Engineer: The target is RNA 2',3'-cyclic phosphodiesterase from Bacteroidales.

Target sequence: MARIFIAIRFDDEFKQELVGLQNALKNRGVEGNYCPYGNLHMTLAFIGEKYDLPEIRKAVYEVAFEPFTITLENLGMFPTKAGVIWCGIKEQEQTTTLADRLRDSLTAHGVLYNTQRFVPHISLVQHPSRIVTDIEVPKVSTRIERIYVMKSERINGELIYSEV

Starting minibinder sequence: MSEEEFERLKDVLEILAQNVVLAENNKAPPEEFFEAFRRFVDHARENGLSSEFAAEVLREKAEKFDADPDWYF

This is the structural model for those sequences.
């Protein structure tokens, strides 16, 4: 069973800083489902299990934006059913504008998506055994130049993300 | 309606059901949950999909997300 989402992906240096935050959480005794190195990302839009991949690709290709920088800022949490500890970014307005343009393009192509309010975040751990958000976050940055159509599927019990 | 058209209407209903389930699981503000639910109900009613069918689609979607929590990415 596969699910489609649209995401920002990161270079290795940026991901290593996120792993550093994950290790800091582990050192504070936080157990949970830690996002694997290769899966670290920021979701812009969630499509799900019913999708028209050619149409999604067209919609994403039409999203034009000027490349911009994002900078790690703080840890936060979502008190959802699963619970999530995440890392936030300074450039919330620029990132939200990109997500809004993507949603407008998806709508114009008749592609349905999850319409919940977009909140920029990078998930670090799900189902955490305790909430810790007071770890100092290094002010590291990366450049965002494109967005990706991603497929999520569970293969032999493992969650595999791949570009499609 | 044709079988092909029914399947398209069902696929849309499933996406709308997904949005209701995710709004609930993510503890979305009430207005976002109710809008997701309204869209789900309106689609079923406007296209002649019975309330019993719509309720089963919603129940099945909720069970699927509980069994496979990869939506947490």
């Amino acid at each position: 069973m596969a699910r489609i989402f649209i995401a920002i992906r990161f270079d290795d240096e940026f991901k290593q800083e996120l792993v550093g935050l994950q290790n800091a959480l582990k050192n504070r005794g936080v157990e949970g489902n830690y996002c694997p190195y290769g899966n670290l990302h920021m979701t812009l839009a969630f499509i799900g299990e019913k999708y028209d991949l050619p149409e999604i690709r067209k919609a994403v290709y039409e999203v034009a934006f000027e490349p911009f920088t994002i900078t790690l800022e703080n840890l936060g949490m979502f008190p959802t059913k699963a619970g999530v500890i995440w890392c936030g970014i300074k450039e919330q307005e620029q990132t939200t504008t990109l997500a809004d343009r993507l949603r407008d393009s998806l709508t114009a192509h008749g592609v349905l998506y999850n319409t919940q309010r977009f909140v920029p975040h990078i998930s670090l751990v799900q189902h955490p055994s305790r909430i810790v958000t007071d770890i100092e976050v290094p002010k590291v940055s990366t450049r965002i130049e494109r967005i990706y159509v991603m497929k999520s599927e569970r293969i032999n019990g493992e969650l595999i993300y791949s570009e499609v | 309606m044709s079988e092909e058209e029914f399947e398209r209407l069902k696929d849309v209903l499933e996406i709308l059901a997904q949005n209701v389930v995710l709004a609930e699981n993510n503890k979305a503000p009430p207005e976002e949950f109710f809008e997701a639910f309204r869209r789900f109900v309106d689609h079923a009613r406007e296209n002649g999909l019975s309330s019993e069918f719509a309720a089963e689609v919603l129940r099945e979607k909720a069970e699927k997300f509980d069994a496979d929590p990869d939506w947490y990415f």

Analyst: All structures and binding effects here are computed by a model rather than measured.

Engineer: The first mutant is D68P, in the binder's C-terminal loop. What does that aspartate touch, and how does proline compare?

Analyst: D68 forms a salt bridge with target R154 and a backbone hydrogen bond to target R3. The substitution is computed to be strongly unfavorable, with no reliable bound arrangement. Proline removes the negative charge and restricts the backbone, and either could matter beside these arginines. The starting design remains the baseline.

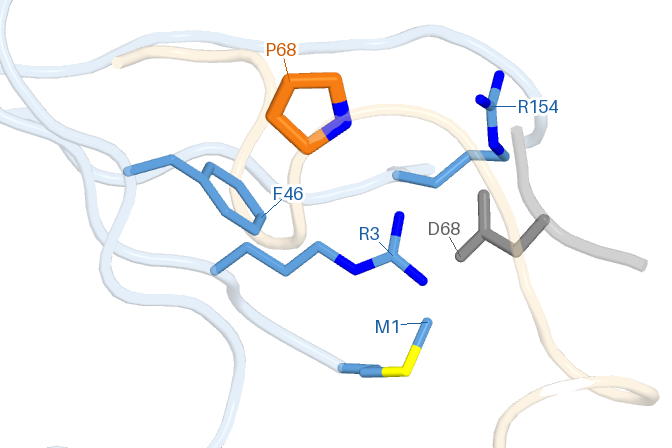
D68P overlaid on the baseline pose, with the old side chain gray, the new one orange, and target M1, R3, F46 and R154 blue. The close-ups each come from a single predicted structure, whose polar contacts are dashed; the text counts only contacts that most of the models share.

Engineer: What about N19W/Y72R?

Analyst: In binder helix 1, N19 hydrogen-bonds to the backbone of target Y113, while Y72 in the loop rests against target Q126. The pair is computed to be highly unfavorable, and the binder's placement becomes uncertain. Tryptophan may be too bulky for the backbone contact, or arginine may clash with nearby positive charges.

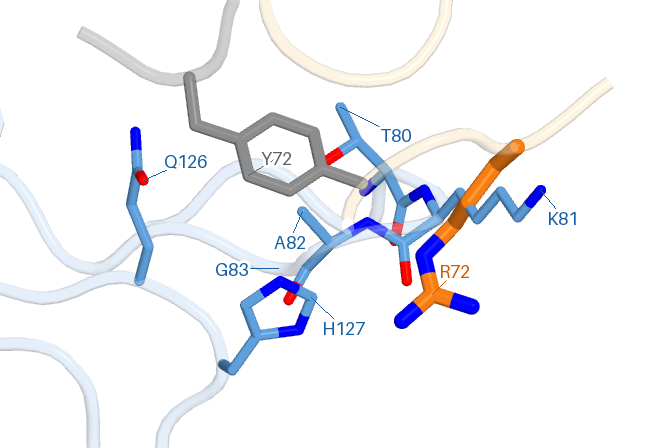
Y72R superimposed on the baseline pose near target K81, Q126 and H127.

Engineer: How does E32H, in helix 2, fare?

Analyst: E32 only grazes target Q116 and R117. Histidine here is computed to be unfavorable, although it packs against target T115 and Q116. Perhaps that packing does not repay the loss of a negative charge near the arginine.

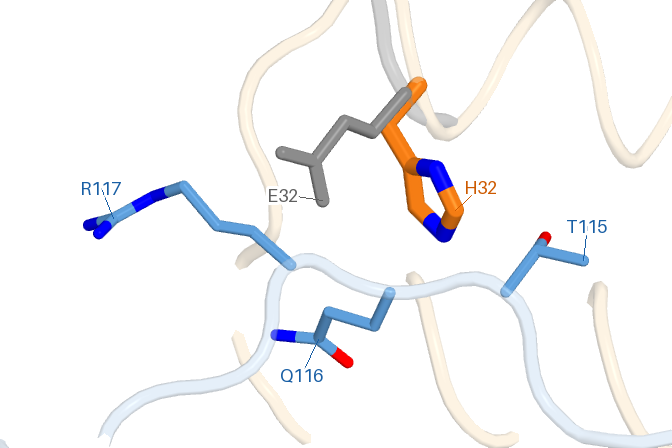
E32H beside target T115, Q116 and R117.

Engineer: And N25R, near the end of helix 1?

Analyst: N25 lies against target K81, and their backbones share a hydrogen bond. This mutant is computed to be unfavorable. The hydrogen bond survives, but arginine brings a positive charge close to the lysine, so repulsion is a likely cost.

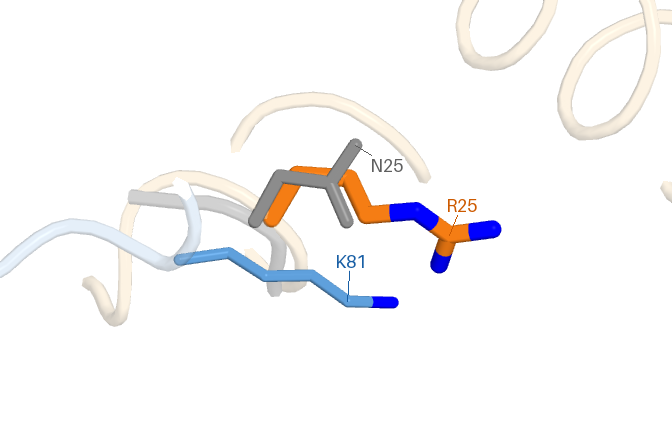
N25R next to target K81.

Engineer: Q18Y/A23L enlarges two helix 1 side chains. What happens?

Analyst: Q18 sits against target F46 and hydrogen-bonds to the backbone of target I47, while A23 just brushes target Q116. Together the substitutions are computed to be very unfavorable, and no convincing complex emerges. Crowding or loss of the glutamine's hydrogen bond could be responsible, but neither substitution is isolated.

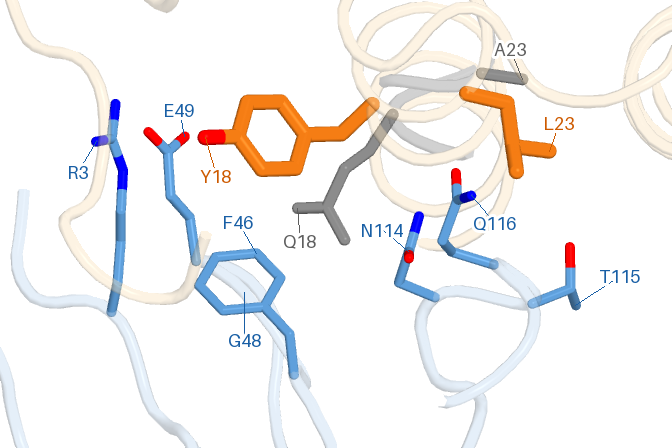
Q18Y/A23L with target F46, G48, N114 and Q116.

Engineer: What does F65D do in helix 3?

Analyst: The F65 ring contacts target R3 and F46. Aspartate is computed to be strongly unfavorable, leaving the binding mode unresolved. Although an acid could pair with the arginine, placing a charge against the target's phenylalanine probably carries a penalty for shedding water.

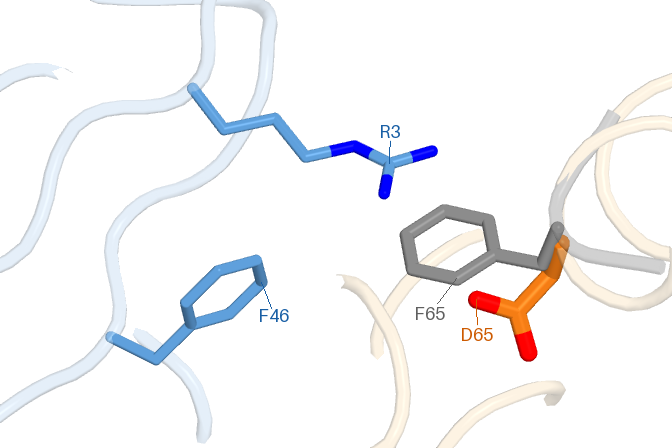
F65D laid over the baseline pose beside target R3 and F46.

Engineer: How about Q18E/K27E/F73Q?

Analyst: Q18 has its contacts with target F46 and I47. K27, just after helix 1, touches target P79 and T80 and hydrogen-bonds to the proline's backbone, and the terminal F73 leans on target F46. The combination is computed to be highly unfavorable, with no dependable placement. It adds two negative charges and removes a ring, so the cause is hard to assign.

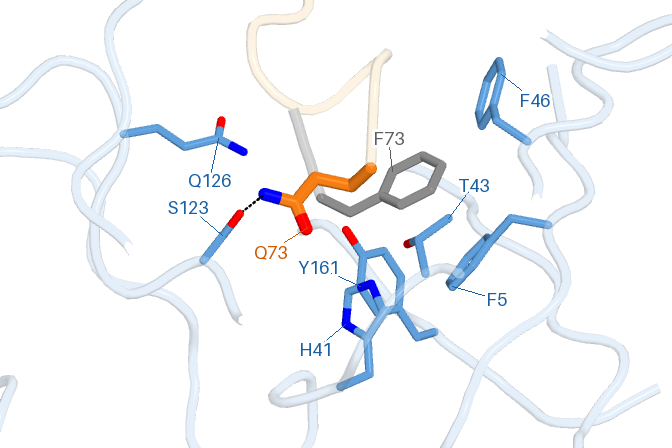
F73Q among target F5, H41, T43, F46 and Y161.

Engineer: What is the prediction for L22H/N26L, both in helix 1?

Analyst: L22 packs against target F46 and N114. N26 contacts target T80 and Q116, hydrogen-bonding to the latter. This pair is computed to be very unfavorable, and the model cannot settle on a complex. Plausibly, histidine is too polar for the aromatic contact, or leucine's inability to form the side-chain hydrogen bond matters.

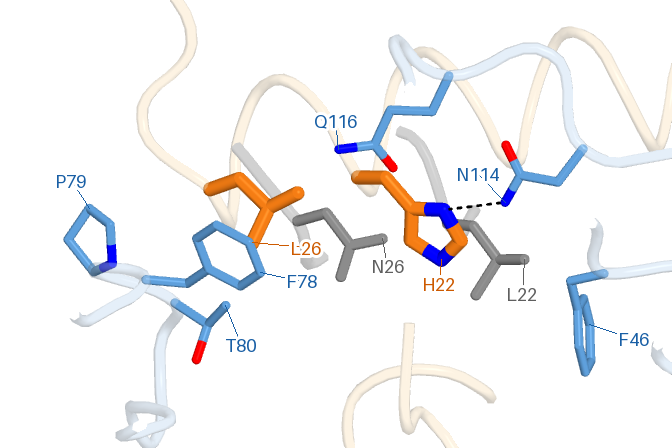
L22H/N26L near target F46, T80, N114 and Q116.

Engineer: And R39Y/D68Q/P69D?

Analyst: R39 in helix 2 hardly reaches target T115. In the loop, D68 engages target R3 and R154, which P69 only skims. The mutant is computed to be strongly unfavorable and yields no trustworthy pose. As with D68P, the charge at 68 disappears, though losing proline's rigidity or changing R39 could also contribute.

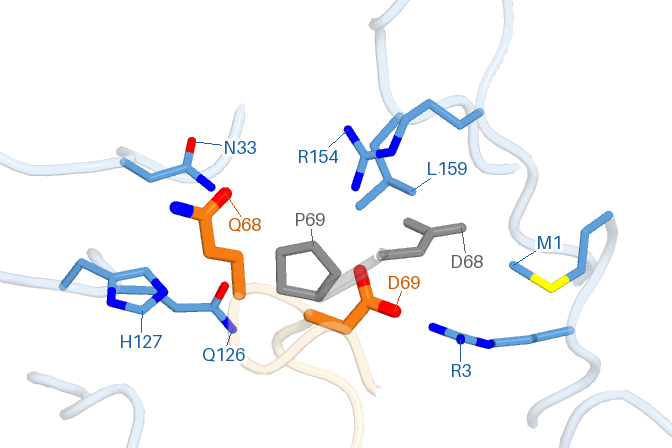
D68Q/P69D overlaid on the baseline pose near target R3, H127 and R154.

Engineer: D68I/D70Q replaces two aspartates in that loop. How does it compare?

Analyst: Alongside D68 and its arginine partners, D70 hydrogen-bonds to target S152 and touches target L159. Replacing both is computed to be highly unfavorable, and the docking is uncertain. Every mutant so far that removes D68 fares badly, which suggests that its charge matters.

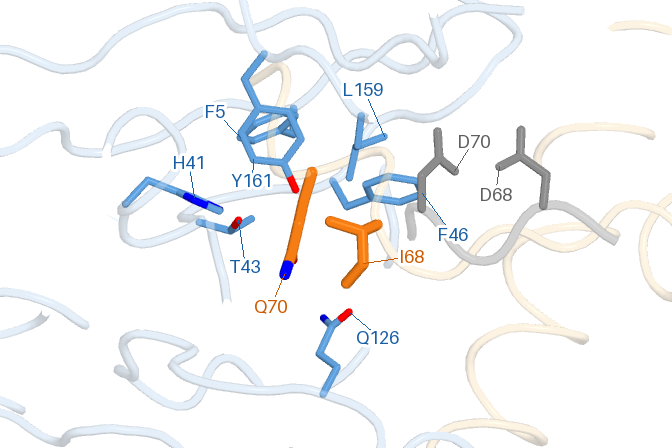
D68I/D70Q superimposed on the baseline pose with target H41, F46, L159 and Y161.

Engineer: What about F65I/F73S?

Analyst: Both phenylalanines rest on target F46, and F65 also meets target R3. The pair is computed to be favorable and becomes the baseline. I65 keeps no consistent target contact, while S73 packs against target F5 and F46, makes backbone hydrogen bonds to target H41 and T43, and hydrogen-bonds to target Y161.

Elsewhere in the loop, D68 trades its backbone hydrogen bond to target R3 for a salt bridge, P69 meets target H127, and D70 hydrogen-bonds to target N33. Removing bulk may let the loop settle against polar partners, though neither substitution can take sole credit. It also suggests that F65D suffers from more than losing the ring.

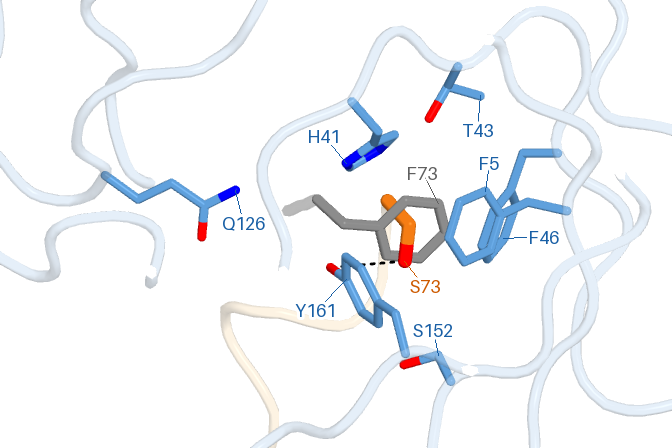
F73S among target F5, H41, T43, F46 and Y161.

Engineer: On that baseline, what does P29F/D66Q do?

Analyst: P29, in the loop after helix 1, lightly touches target R117, and D66 in helix 3 forms a salt bridge with target K81. The result is computed to be very unfavorable, with no clear bound position. Losing the charge pair is one plausible cause, and disturbing the proline turn is another.

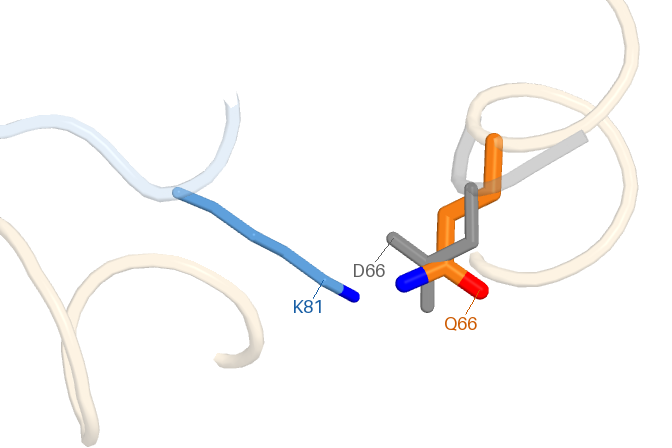
D66Q laid over the baseline pose beside target K81.

Engineer: How does Q18I/E31D/Y72A come out?

Analyst: Q18 contacts target F46 and the I47 backbone, E31 in helix 2 grazes target R117, and Y72 now rests on target F46. These substitutions are computed to be strongly unfavorable, and no reliable complex is predicted. Isoleucine cannot supply glutamine's side-chain hydrogen bond, which may matter, but the other changes obscure its share.

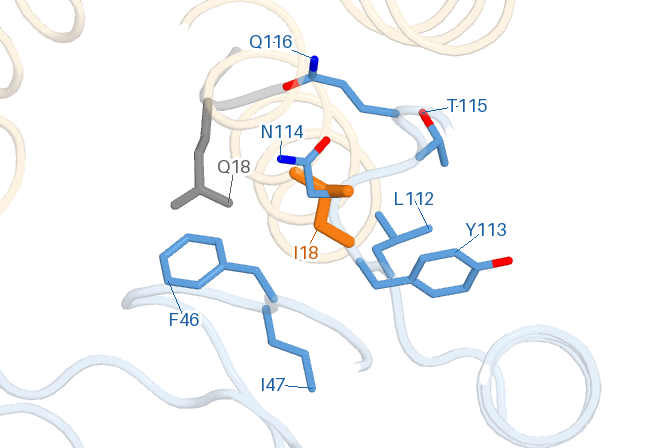
Q18I overlaid on the baseline pose near target F46, I47 and N114.

Engineer: And L16Y, in helix 1?

Analyst: L16 lies against target L112. Tyrosine is computed to be roughly neutral, so the baseline keeps leucine. The ring contacts the same target residue, suggesting that either side chain offers enough nonpolar surface.

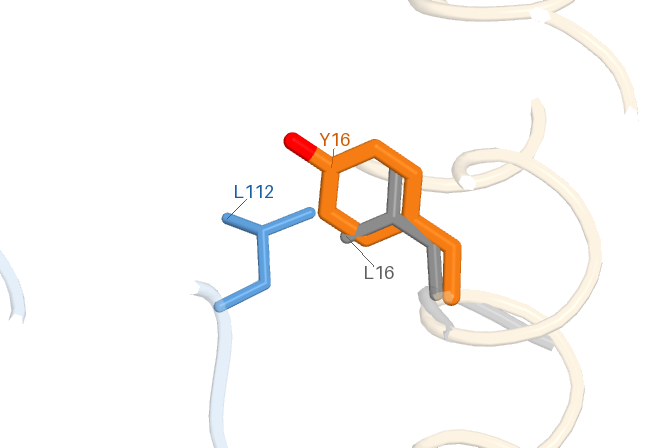
L16Y beside target L112.

Engineer: What happens with L16Y/E24K/Y72Q?

Analyst: L16 touches target L112, E24 in helix 1 has no stable partner on the target, and Y72 touches target F46. This combination is computed to be favorable, and all three substitutions enter the baseline. Y16 and Q72 keep those same partners, while K24 sits near the like charge of target K81. The contacts do not explain the gain. Since L16Y alone changes little, the benefit probably involves one or both of the others.

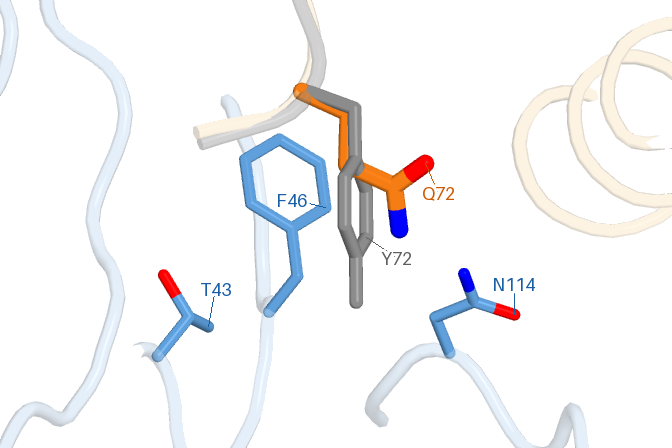
Y72Q near target T43, F46 and N114.

Engineer: What does V12A do?

Analyst: V12, in helix 1, also packs against target L112. Trimming it to alanine is computed to be favorable, making this the new baseline. A12 scarcely reaches that leucine. Binder S73 recovers a backbone hydrogen bond to target H41, absent in the preceding baseline, and binder E14 comes near the like charge of target E49. A smaller side chain may let the binder seat differently, but the local contact offers no clear explanation.

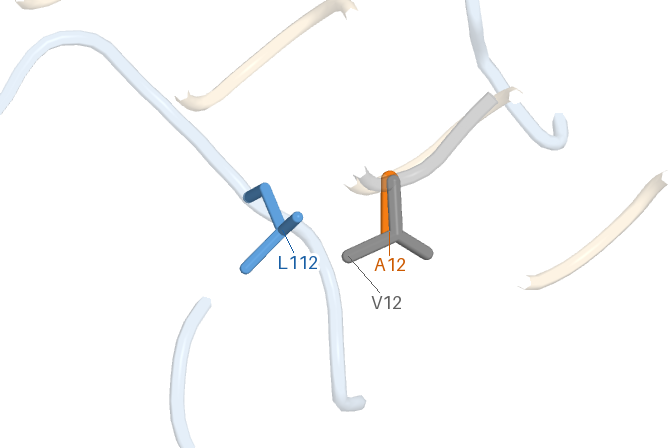
V12A beside target L112.

Engineer: How about N25I?

Analyst: N25 still packs against target K81 and shares a backbone hydrogen bond with it. Isoleucine is computed to be highly unfavorable. It merely brushes target T80 and K81, and that bond is gone. Farther away, binder D68 loses its salt bridge with target R154 and binder D70 its backbone hydrogen bond to target R3, although binder E14 is no longer close to target E49. A side chain branched so near the backbone may disrupt the pairing, which arginine retains, and shift the binder.

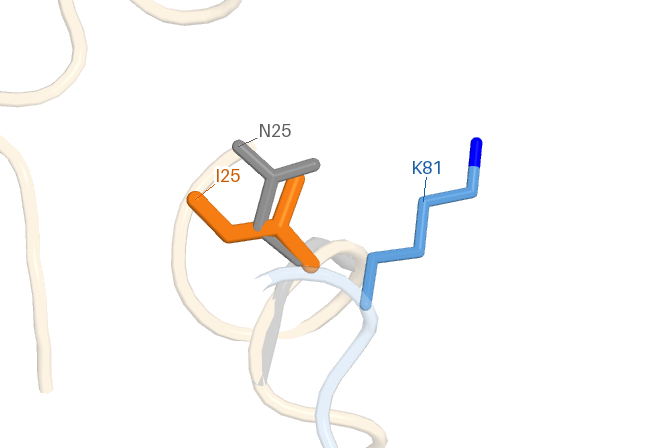
N25I next to target K81.

Engineer: What is the outcome for P69L?

Analyst: In the binder's loop, P69 rests against target H127. The substitution is computed to be very unfavorable, leaving the placement in doubt. Leucine is also nonpolar, so the likelier loss is the loop shape that proline imposes.

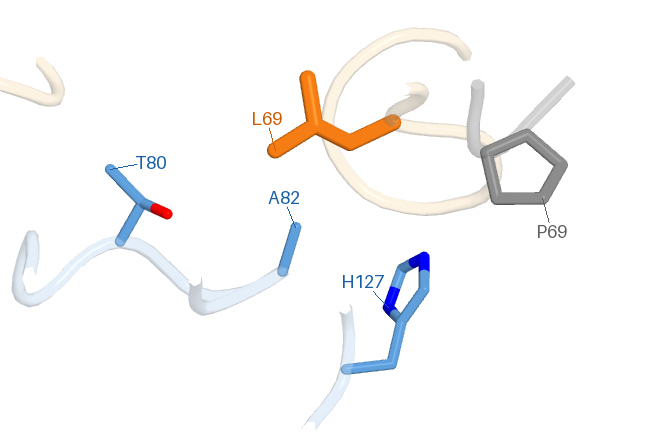
P69L with target T80, A82 and H127.

Engineer: And K64Y, in helix 3?

Analyst: K64 touches target M1 and forms a salt bridge with target E49. Tyrosine there is computed to be strongly unfavorable, with no credible bound arrangement, so the baseline stands. The ring cannot replace the charge pair and may also fit poorly.

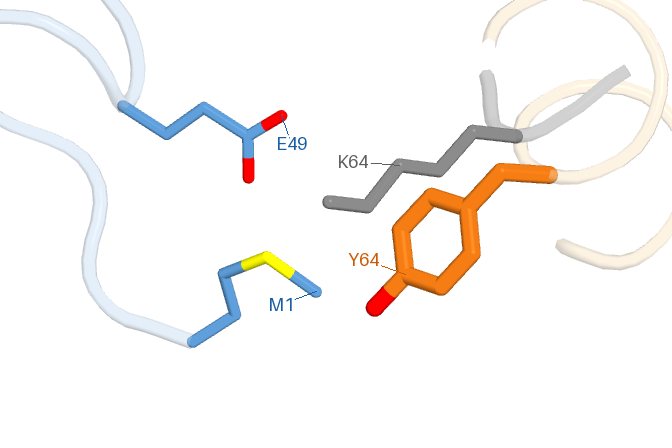
K64Y superimposed on the baseline pose near target M1 and E49.

Engineer: Which design is best overall?

Analyst: The one carrying V12A/L16Y/E24K/F65I/Y72Q/F73S. It is computed to be far more favorable than the start, and its interface is predicted with confidence.

Final sequence: MSEEEFERLKDALEIYAQNVVLAKNNKAPPEEFFEAFRRFVDHARENGLSSEFAAEVLREKAEKIDADPDWQS

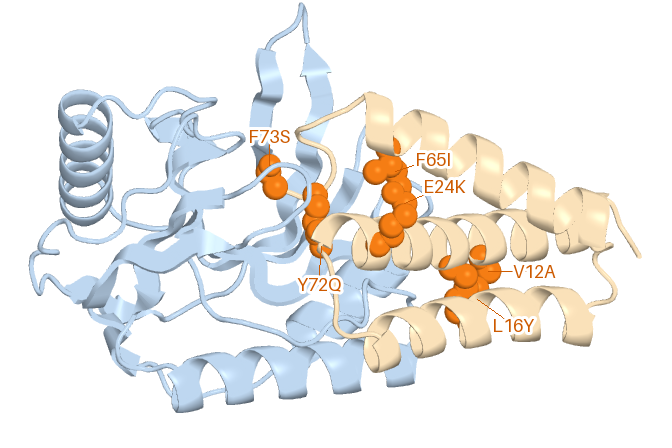
The whole final complex, with the target pale blue, the binder pale orange, and side chains that differ from the start as orange spheres.

Engineer: So what does this target want from a binder?

Analyst: The predictions favor a helix 1 that combines nonpolar packing with amide hydrogen bonds. Binder I15 and Y16 cover target L112, and binder L22 meets target F46. Binder Q18, N19 and N25 bond to the target backbone at I47, Y113 and K81, while binder N26 bonds to target Q116.

They also favor matched charges: binder D11 and E14 against target K50, binder K61 and K64 against target E49, binder D66 against target K81, and binder D68 and D70 by target R3 and R154. The binder does best with a small residue at 12, proline at 69, and isoleucine at 65 paired with serine at 73, with its W71 and Q72 covering target F46.

The predictions argue against removing the binder's charge at 64 or 68, putting aspartate at 65 or histidine at 32, and using arginine or isoleucine at 25. Replacing binder Q18, N19, L22, N26 or D66 also looks risky, though that evidence comes only from combined substitutions.